The target is a putative Se/S carrier protein-like domain-containing protein from Halanaerobium: METYNLIFTFYSTHLALEFENVLKANQIDVNIIPVPRQISSSCGLSGKIKLQDLEQVKKLAAENKIEYEDIYQVKDQDFKKISN

The starting antibody Fv, numbered sequentially along each chain, is: VH: QVQLVESGGGVVRPGRSLRLSCAASGFTFSSYIMNWVRQAPGKGLEWVAYIHLDGKVTYYRDSVKGRFTISRDDSKNTLYLQMNSLRTEDTAVYYCARTTIKSIGEYTLTLLMDVWGLGTTVTVSS VL: DIVMTQSPLSLSVTPGEPASISCRSSQSLLRKYGLNYLDWYLQKPGHSPQLLIYLASKRFSGVPDRFSGSGSGTEYTLKISRVEAEDVGVYYCMQTYIDPYTFGQGTKLEIK

In silico complex, binder last:
């Protein structure tokens, strides 16, 4: 069973919604969820994706198609910020 | 035809609670992000909170976080603001406002607070 | 939070004359593709706010073309080419670039 391992945060609501739209258009599973209470974020929305999709999502950001604030990896109920 | 009507305002002492309601009509309520915005007497506008389409994602300005709860009941086309532990600085007219999600380009959108209610007055005084 | 500063805070305009209202943000509101996430609202006396301009320069539906917006980055301007009696009220800029959304302190426009 695949699990979602990454949480993306955003500076604003419009960025979170753009992120969802673009990822769906590129056949990437994404769940928009409330920002977990352990994470500090400018926006109340976060995007949860599978670890296996990280490189494709980073490529979309490098192509200026999406924008995010920070990336967190979820491991054993802990949240670890990882590099952009 | 598109309309938002707030109710539930009143005069209360500090530390008490009030529940505001916003009745929506003329549009598909469940398709919109909803907001509360307030205006203290003689002052400017201040955004308070929003709630996303599914009712689970909320965001609050820092000064009300932990005291106010925004919620929605899509079956009743109603937005709510539960205000606990009220303070004198919460005294204001409270507006509900809907947000339309507008696509601007292939990868971009913006959020428009395009419909506002009439406002309901909350006065918190000793 | 992004601080929005308006000037002037009050102005009186002879009917038929132009008006100009400035809004400055504490940080840039400019995003990719040249988009500036700055909106303008009018609150007429005794009424709730109404959206006039979005993305710095785009008129919302039903807004007369005497209203125009311009600016980029940290500096924005709302202009009314010929002020009419119905334009009386308080004008607010608001940024939608970074949550939480923040408004300027307002500019009261009066007819003289």
């Amino acid at each position: 069973m695949e699990t979602y391992n990454l949480i993306f945060t955003f500076y604003s609501t419009h960025l979170a919604l753009e992120f969802e739209n673009v990822l769906k258009a590129n056949q990437i599973d994404v769940n928009i969820i409330p920002v977990p209470r352990q994470i500090s974020s400018s926006c109340g929305l976060s995007g949860k994706i599978k670890l296996q999709d990280l490189e494709q999502v980073k490529k979309l950001a490098a192509e200026n198609k999406i924008e995010y604030e920070d990336i967190y990896q979820v491991k054993d109920q802990d949240f670890k910020k990882i590099s952009n | 035809q598109v309309q938002l009507v707030e109710s539930g305002g009143g005069v209360v002492r500090p530390g008490r609670s009030l529940r505001l309601s916003c009745a929506a009509s003329g549009f598909t309520f469940s398709s919109y992000i909803m907001n509360w915005v307030r205006q203290a007497p003689g002052k400017g506008l201040e955004w308070v909170a929003y709630i996303h389409l599914d009712g689970k994602v909320t965001y609050y300005r820092d000064s009300v976080k932990g005291r106010f709860t925004i919620s929605r009941d899509d079956s009743k086309n109603t937005l709510y603001l539960q205000m606990n532990s009220l303070r004198t600085e919460d005294t204001a007219v409270y507006y509900c406002a809907r947000t339309t999600i507008k696509s601007i380009g292939e990868y971009t959108l913006t959020l428009l607070m395009d419909v506002w209610g009439l406002g309901t007055t909350v006065t918190v005084s000793s | 939070d992004i601080v929005m500063t308006q000037s002037p805070l009050s102005l009186s305009v002879t009917p038929g004359e132009p008006a100009s209202i400035s809004c400055r943000s504490s940080q840039s509101l400019l995003r990719k593709y040249g988009l500036n996430y700055l909106d303008w609202y009018l609150q007429k006396p005794g009424h709730s706010p109404q959206l006039l301009i979005y993305l710095a320069s785009k008129r919302f539906s039903g807004v007369p073309d005497r209203f125009s917006g311009s600016g980029s980055g940290t500096e924005y301007t709302l202009k009314i080419s010929r002020v009419e009696a119905e334009d009386v009220g308080v004008y607010y800029c608001m940024q939608t670039y970074i949550d939480p959304y923040t408004f300027g302190q307002g500019t009261k426009l009066e007819i003289k």

Nothing here has been measured: the structures and all effects on binding are a model's predictions.

We begin with heavy-chain V57→I, in CDR-H2, which is computed to be favorable. Valine rests against the target's P34 and L45. Isoleucine also reaches I32 and I33, and heavy-chain Y50 now meets target L45. The extra carbon probably fills out this hydrophobic patch. This variant becomes the template, the best design so far and the basis for further substitutions.

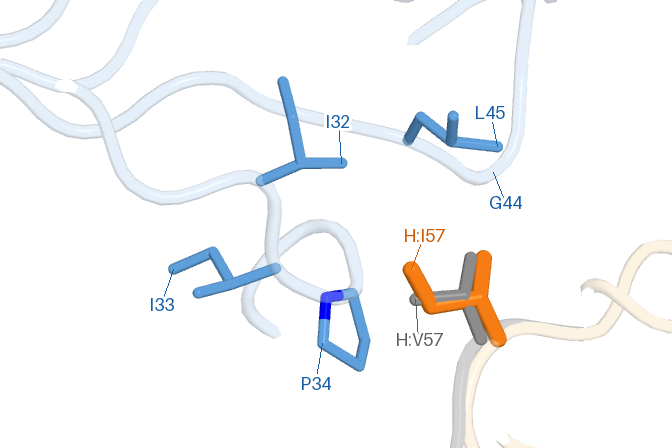
Heavy-chain V57→I, with the old side chain gray, the new one orange, and target I32, I33, P34, G44 and L45 blue. Here and below, any dashes link polar atoms that lie close in one sampled model; the text goes by what most predictions agree on, which may be fewer bonds.

Heavy-chain L53→D, in the same loop, is computed to be neutral. Neither residue keeps steady contact with the target, which may be why the charge is tolerated, although some contacts elsewhere drop away. The template keeps leucine.

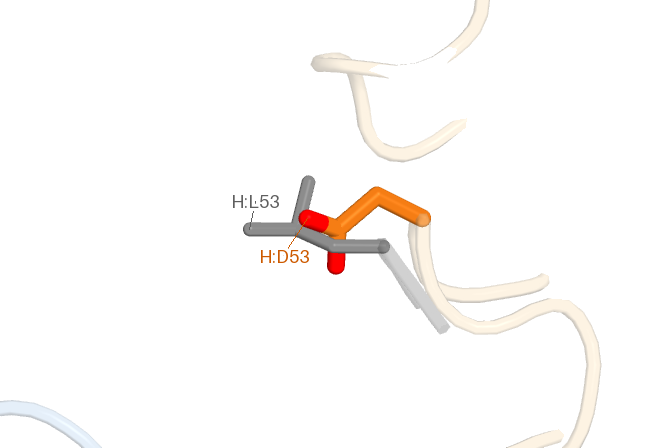
Heavy-chain L53→D, with no target residue near enough to draw.

In CDR-H3, heavy-chain L111→K is computed to be unfavorable. Leucine lies against target T13 and H14, whereas lysine hydrogen-bonds to them and to S12. Meanwhile, heavy-chain Y50 loses its own bond to T13. The new bonds apparently cannot repay the lost packing and the cost of drawing a charge out of water.

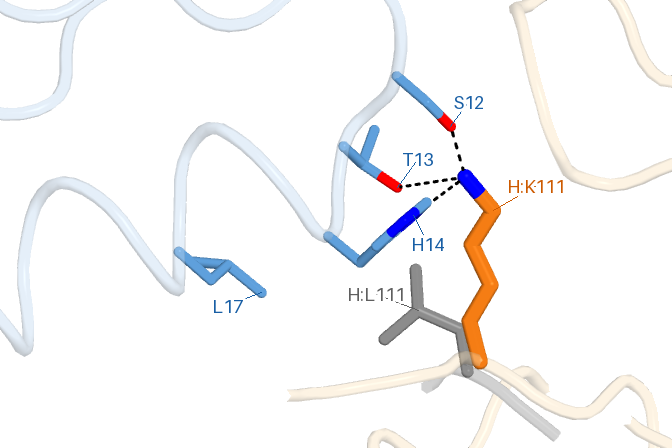
Heavy-chain L111→K beside target S12, T13, H14 and L17.

The next step, heavy-chain I57→Y, is computed to be strongly unfavorable. Tyrosine keeps isoleucine's partners and adds a hydrogen bond to the backbone of target I32. But look at the neighbors: heavy-chain Y50 loses target G44 and L45, and heavy-chain Y59 loses target C43. The ring may be too bulky to let them settle.

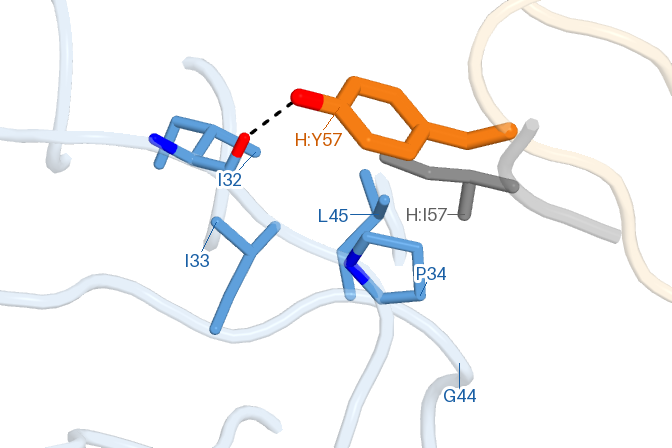
Heavy-chain I57→Y against target I32, I33, P34 and L45.

What about heavy-chain I57→L? It is computed to be unfavorable. Leucine misses target I32, and heavy-chain Y50 again loses G44 and L45, despite new contacts elsewhere with target T13 and L17. Since leucine and isoleucine are isomers, the position of the branch seems to matter. Isoleucine stays.

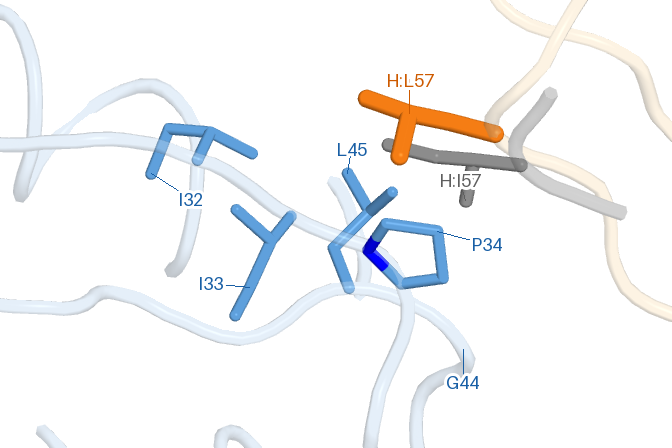
Heavy-chain I57→L with target I32, I33, P34 and L45.

With heavy-chain Y107→F, in CDR-H3, computed binding is about unchanged. Tyrosine touches V22 on a target helix, and phenylalanine touches A25 as well. That extra contact brings no evident benefit, so the template retains tyrosine.

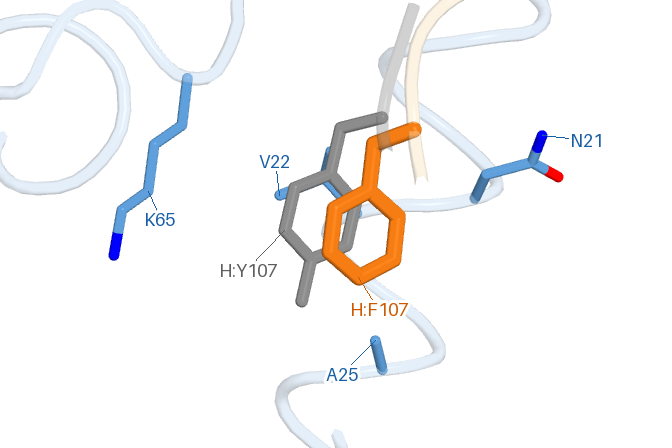
Heavy-chain Y107→F near target N21, V22, A25 and K65.

Over in CDR-L3, light-chain D99→T is computed to be strongly unfavorable. Aspartate hydrogen-bonds to the side chain and backbone of target T13, sits against S12 and C43, and pairs backbone to backbone with Y11. Threonine only grazes T13, S42 and C43. Short, branched and uncharged, it presumably cannot replace a carboxylate as a hydrogen-bond acceptor.

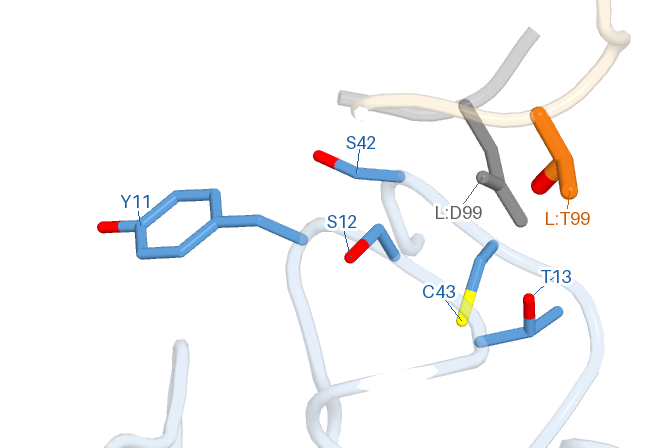
Light-chain D99→T among target Y11, S12, T13, S42 and C43.

Next door, the substitution light-chain I98→R is computed to be favorable. Isoleucine hardly reaches the target's loops, while arginine lies against target Y11 and hydrogen-bonds to S42. Its length and polar tip likely bridge the gap, outweighing the contact that heavy-chain Y107 loses with target V22. The template now carries light-chain R98 along with heavy-chain I57.

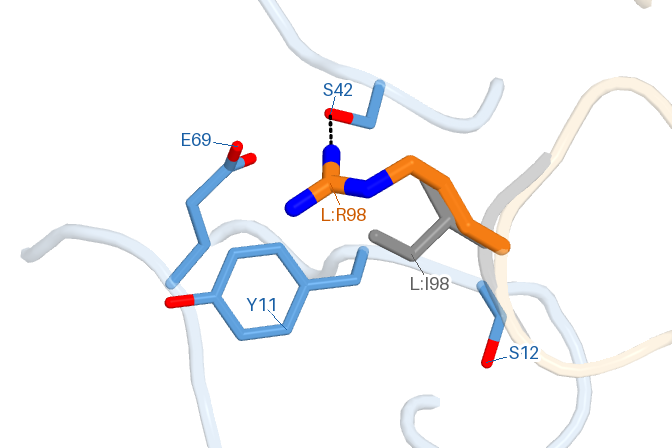
Light-chain I98→R with target Y11, S12, S42 and E69.

On this template, heavy-chain Y107→F is again computed to be neutral. Tyrosine now leans on target K65, and phenylalanine keeps that contact while adding V22. The hydroxyl seems dispensable, but the substitution is not carried forward.

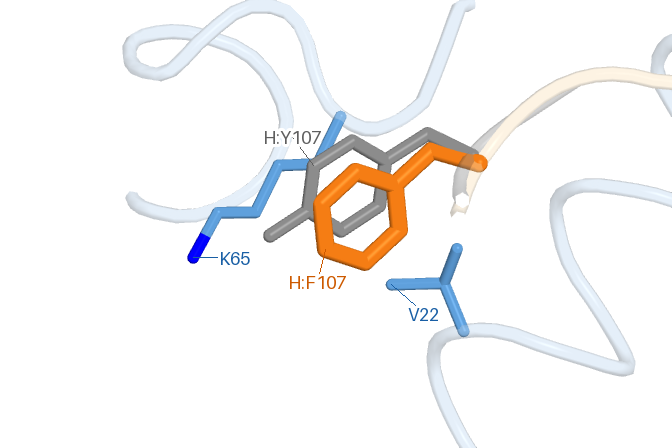
Heavy-chain Y107→F beside target V22 and K65.

We turn to CDR-L1, where light-chain K32→L is computed to be unfavorable. Both residues touch target N64, but only lysine hydrogen-bonds to the backbone of target K65. Leucine's side chain has no donor, which plausibly explains the setback.

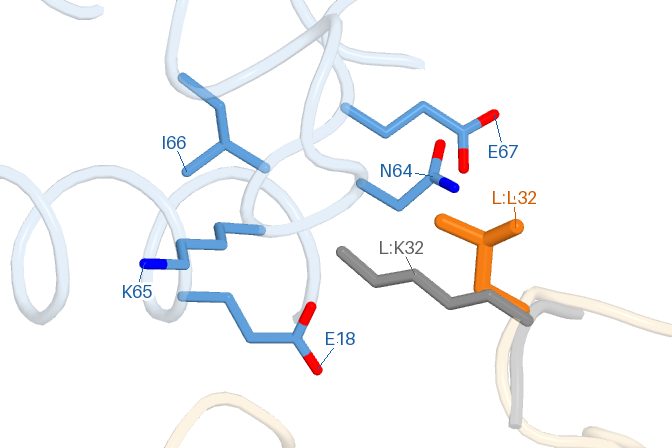
Light-chain K32→L near target E18, N64, K65, I66 and E67.

For light-chain Y97→L, in CDR-L3, the computed effect is unfavorable. Tyrosine only brushes target S12 and H14, and leucine's backbone actually gains a bond to S12. However, light-chain R98 loses its bond to target S42, and light-chain R31 loses its bond to target H14 and its contact with L15. The ring may work indirectly, by positioning these arginines.

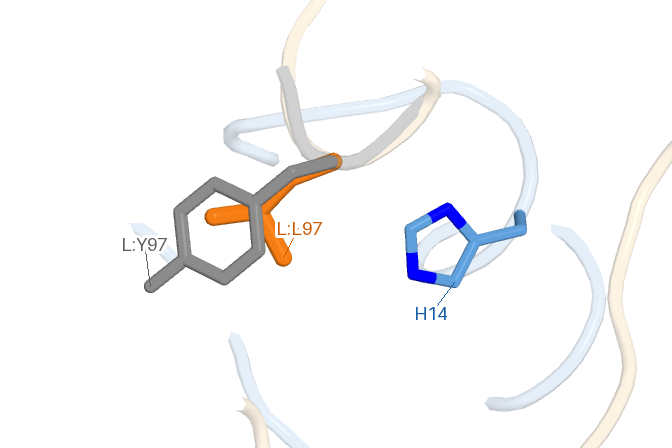
Light-chain Y97→L with target H14.

Light-chain K32→Q is computed to be unfavorable. Glutamine still touches target N64, but bonds to its backbone instead of that of K65, and light-chain R31 loses its bond to target H14. Taken with the leucine result, this suggests that lysine's reach or charge matters, beyond polarity alone.

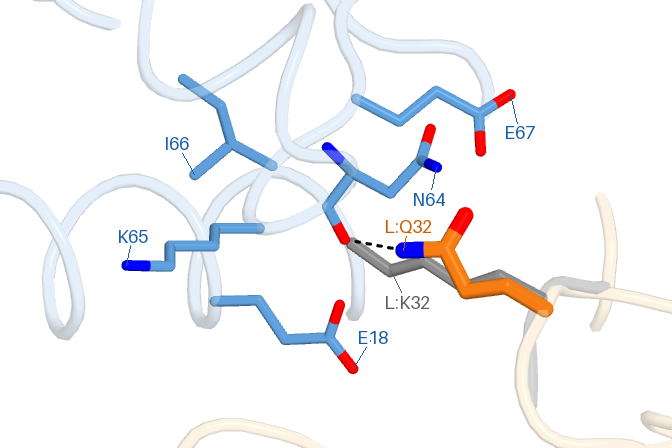
Light-chain K32→Q alongside target E18, N64, K65, I66 and E67.

The step to light-chain D99→F is computed to be strongly unfavorable. Aspartate's network gives way to a glancing contact with target T13, and heavy-chain Y50 and Y59 lose their bonds to the target backbone at G44 and S42. A small polar residue and a large aromatic one both fare badly here, which points to the carboxylate itself.

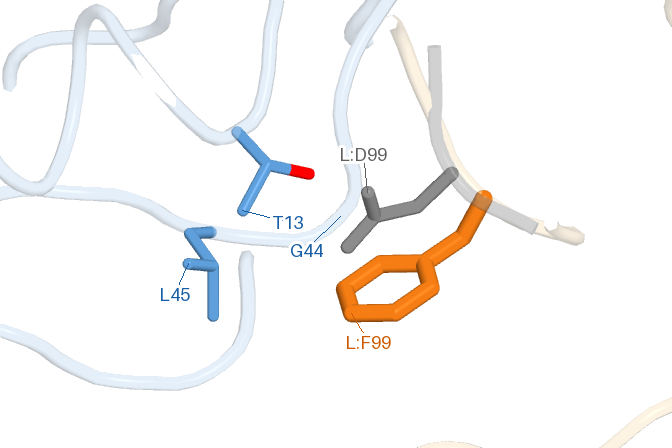
Light-chain D99→F, with the old binder overlaid on the new pose, near target T13, G44 and L45.

Back in CDR-L1, the computed result of light-chain Y37→S is unfavorable. Tyrosine presses against target H14, which serine scarcely reaches. Light-chain R31 gains a salt bridge to target E18 while losing L15, and that exchange apparently cannot make up for the missing ring.

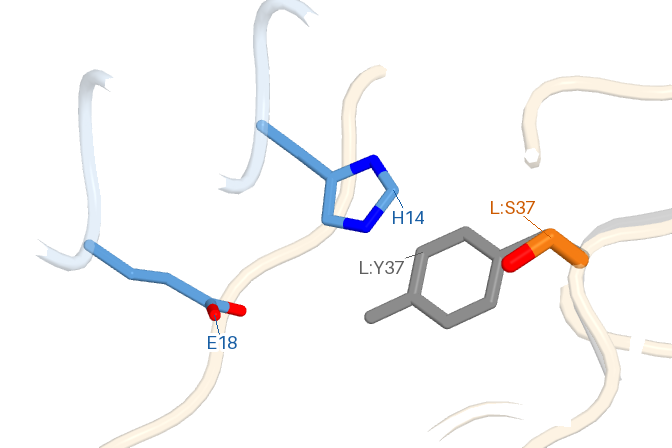
Light-chain Y37→S beside target H14 and E18.

In the same loop, light-chain R31→N is computed to be unfavorable. Arginine hydrogen-bonds to target H14, lies along H14 and L15, and forms a salt bridge with E67. Asparagine, shorter and neutral, holds no steady contact. Heavy-chain L109 also loses target E18, and the shift of heavy-chain Y107 from target K65 to N21 and V22 does not seem to compensate.

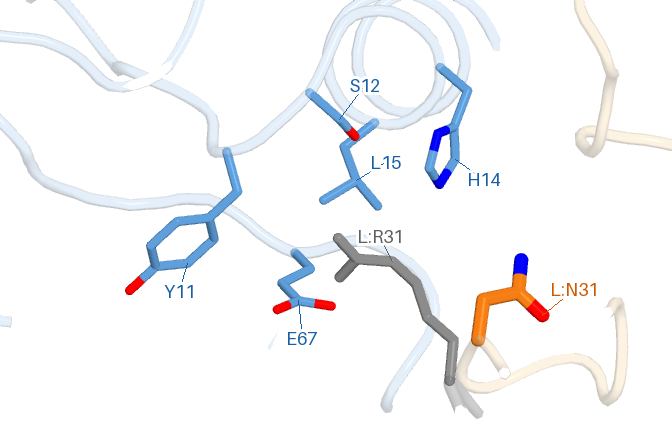
Light-chain R31→N with target Y11, S12, H14, L15 and E67.

The best design therefore combines heavy-chain V57→I with light-chain I98→R. It is computed to be far more favorable than the start, and its interface is predicted with confidence: VH: QVQLVESGGGVVRPGRSLRLSCAASGFTFSSYIMNWVRQAPGKGLEWVAYIHLDGKITYYRDSVKGRFTISRDDSKNTLYLQMNSLRTEDTAVYYCARTTIKSIGEYTLTLLMDVWGLGTTVTVSS VL: DIVMTQSPLSLSVTPGEPASISCRSSQSLLRKYGLNYLDWYLQKPGHSPQLLIYLASKRFSGVPDRFSGSGSGTEYTLKISRVEAEDVGVYYCMQTYRDPYTFGQGTKLEIK

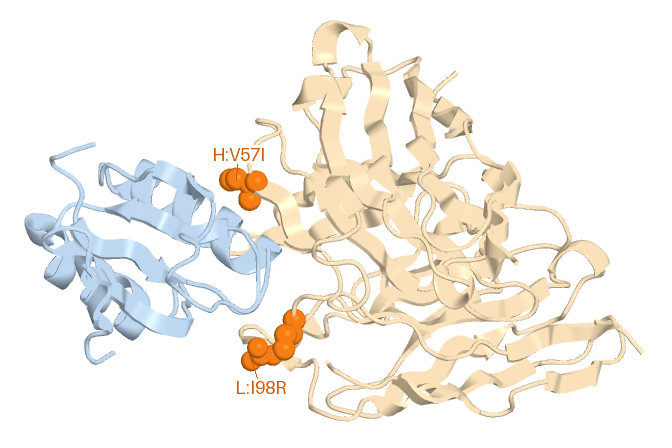
The final complex, with the target pale blue, the binder pale orange, and the side chains from heavy-chain V57→I and light-chain I98→R as orange spheres.

So what does this target want? Around its T13 and H14, the predictions favor aspartate at light-chain 99 above all, supported by nonpolar leucine at heavy-chain 111 and aromatic rings at light-chain 37 and, probably indirectly, 97. On its hydrophobic patch, they favor isoleucine at heavy-chain 57, with heavy-chain Y50 and Y59 keeping their bonds to the target backbone. They also favor long, positively charged side chains: light-chain R31, K32 and R98 reach target E67, the K65 backbone and S42, respectively.

The predictions argue against replacing that aspartate, shortening those basic residues, or putting tyrosine or leucine at heavy-chain 57 or lysine at heavy-chain 111. Heavy-chain 53 and 107 are indifferent to the substitutions tried. And when a substitution adds a contact, check what its neighbors lose.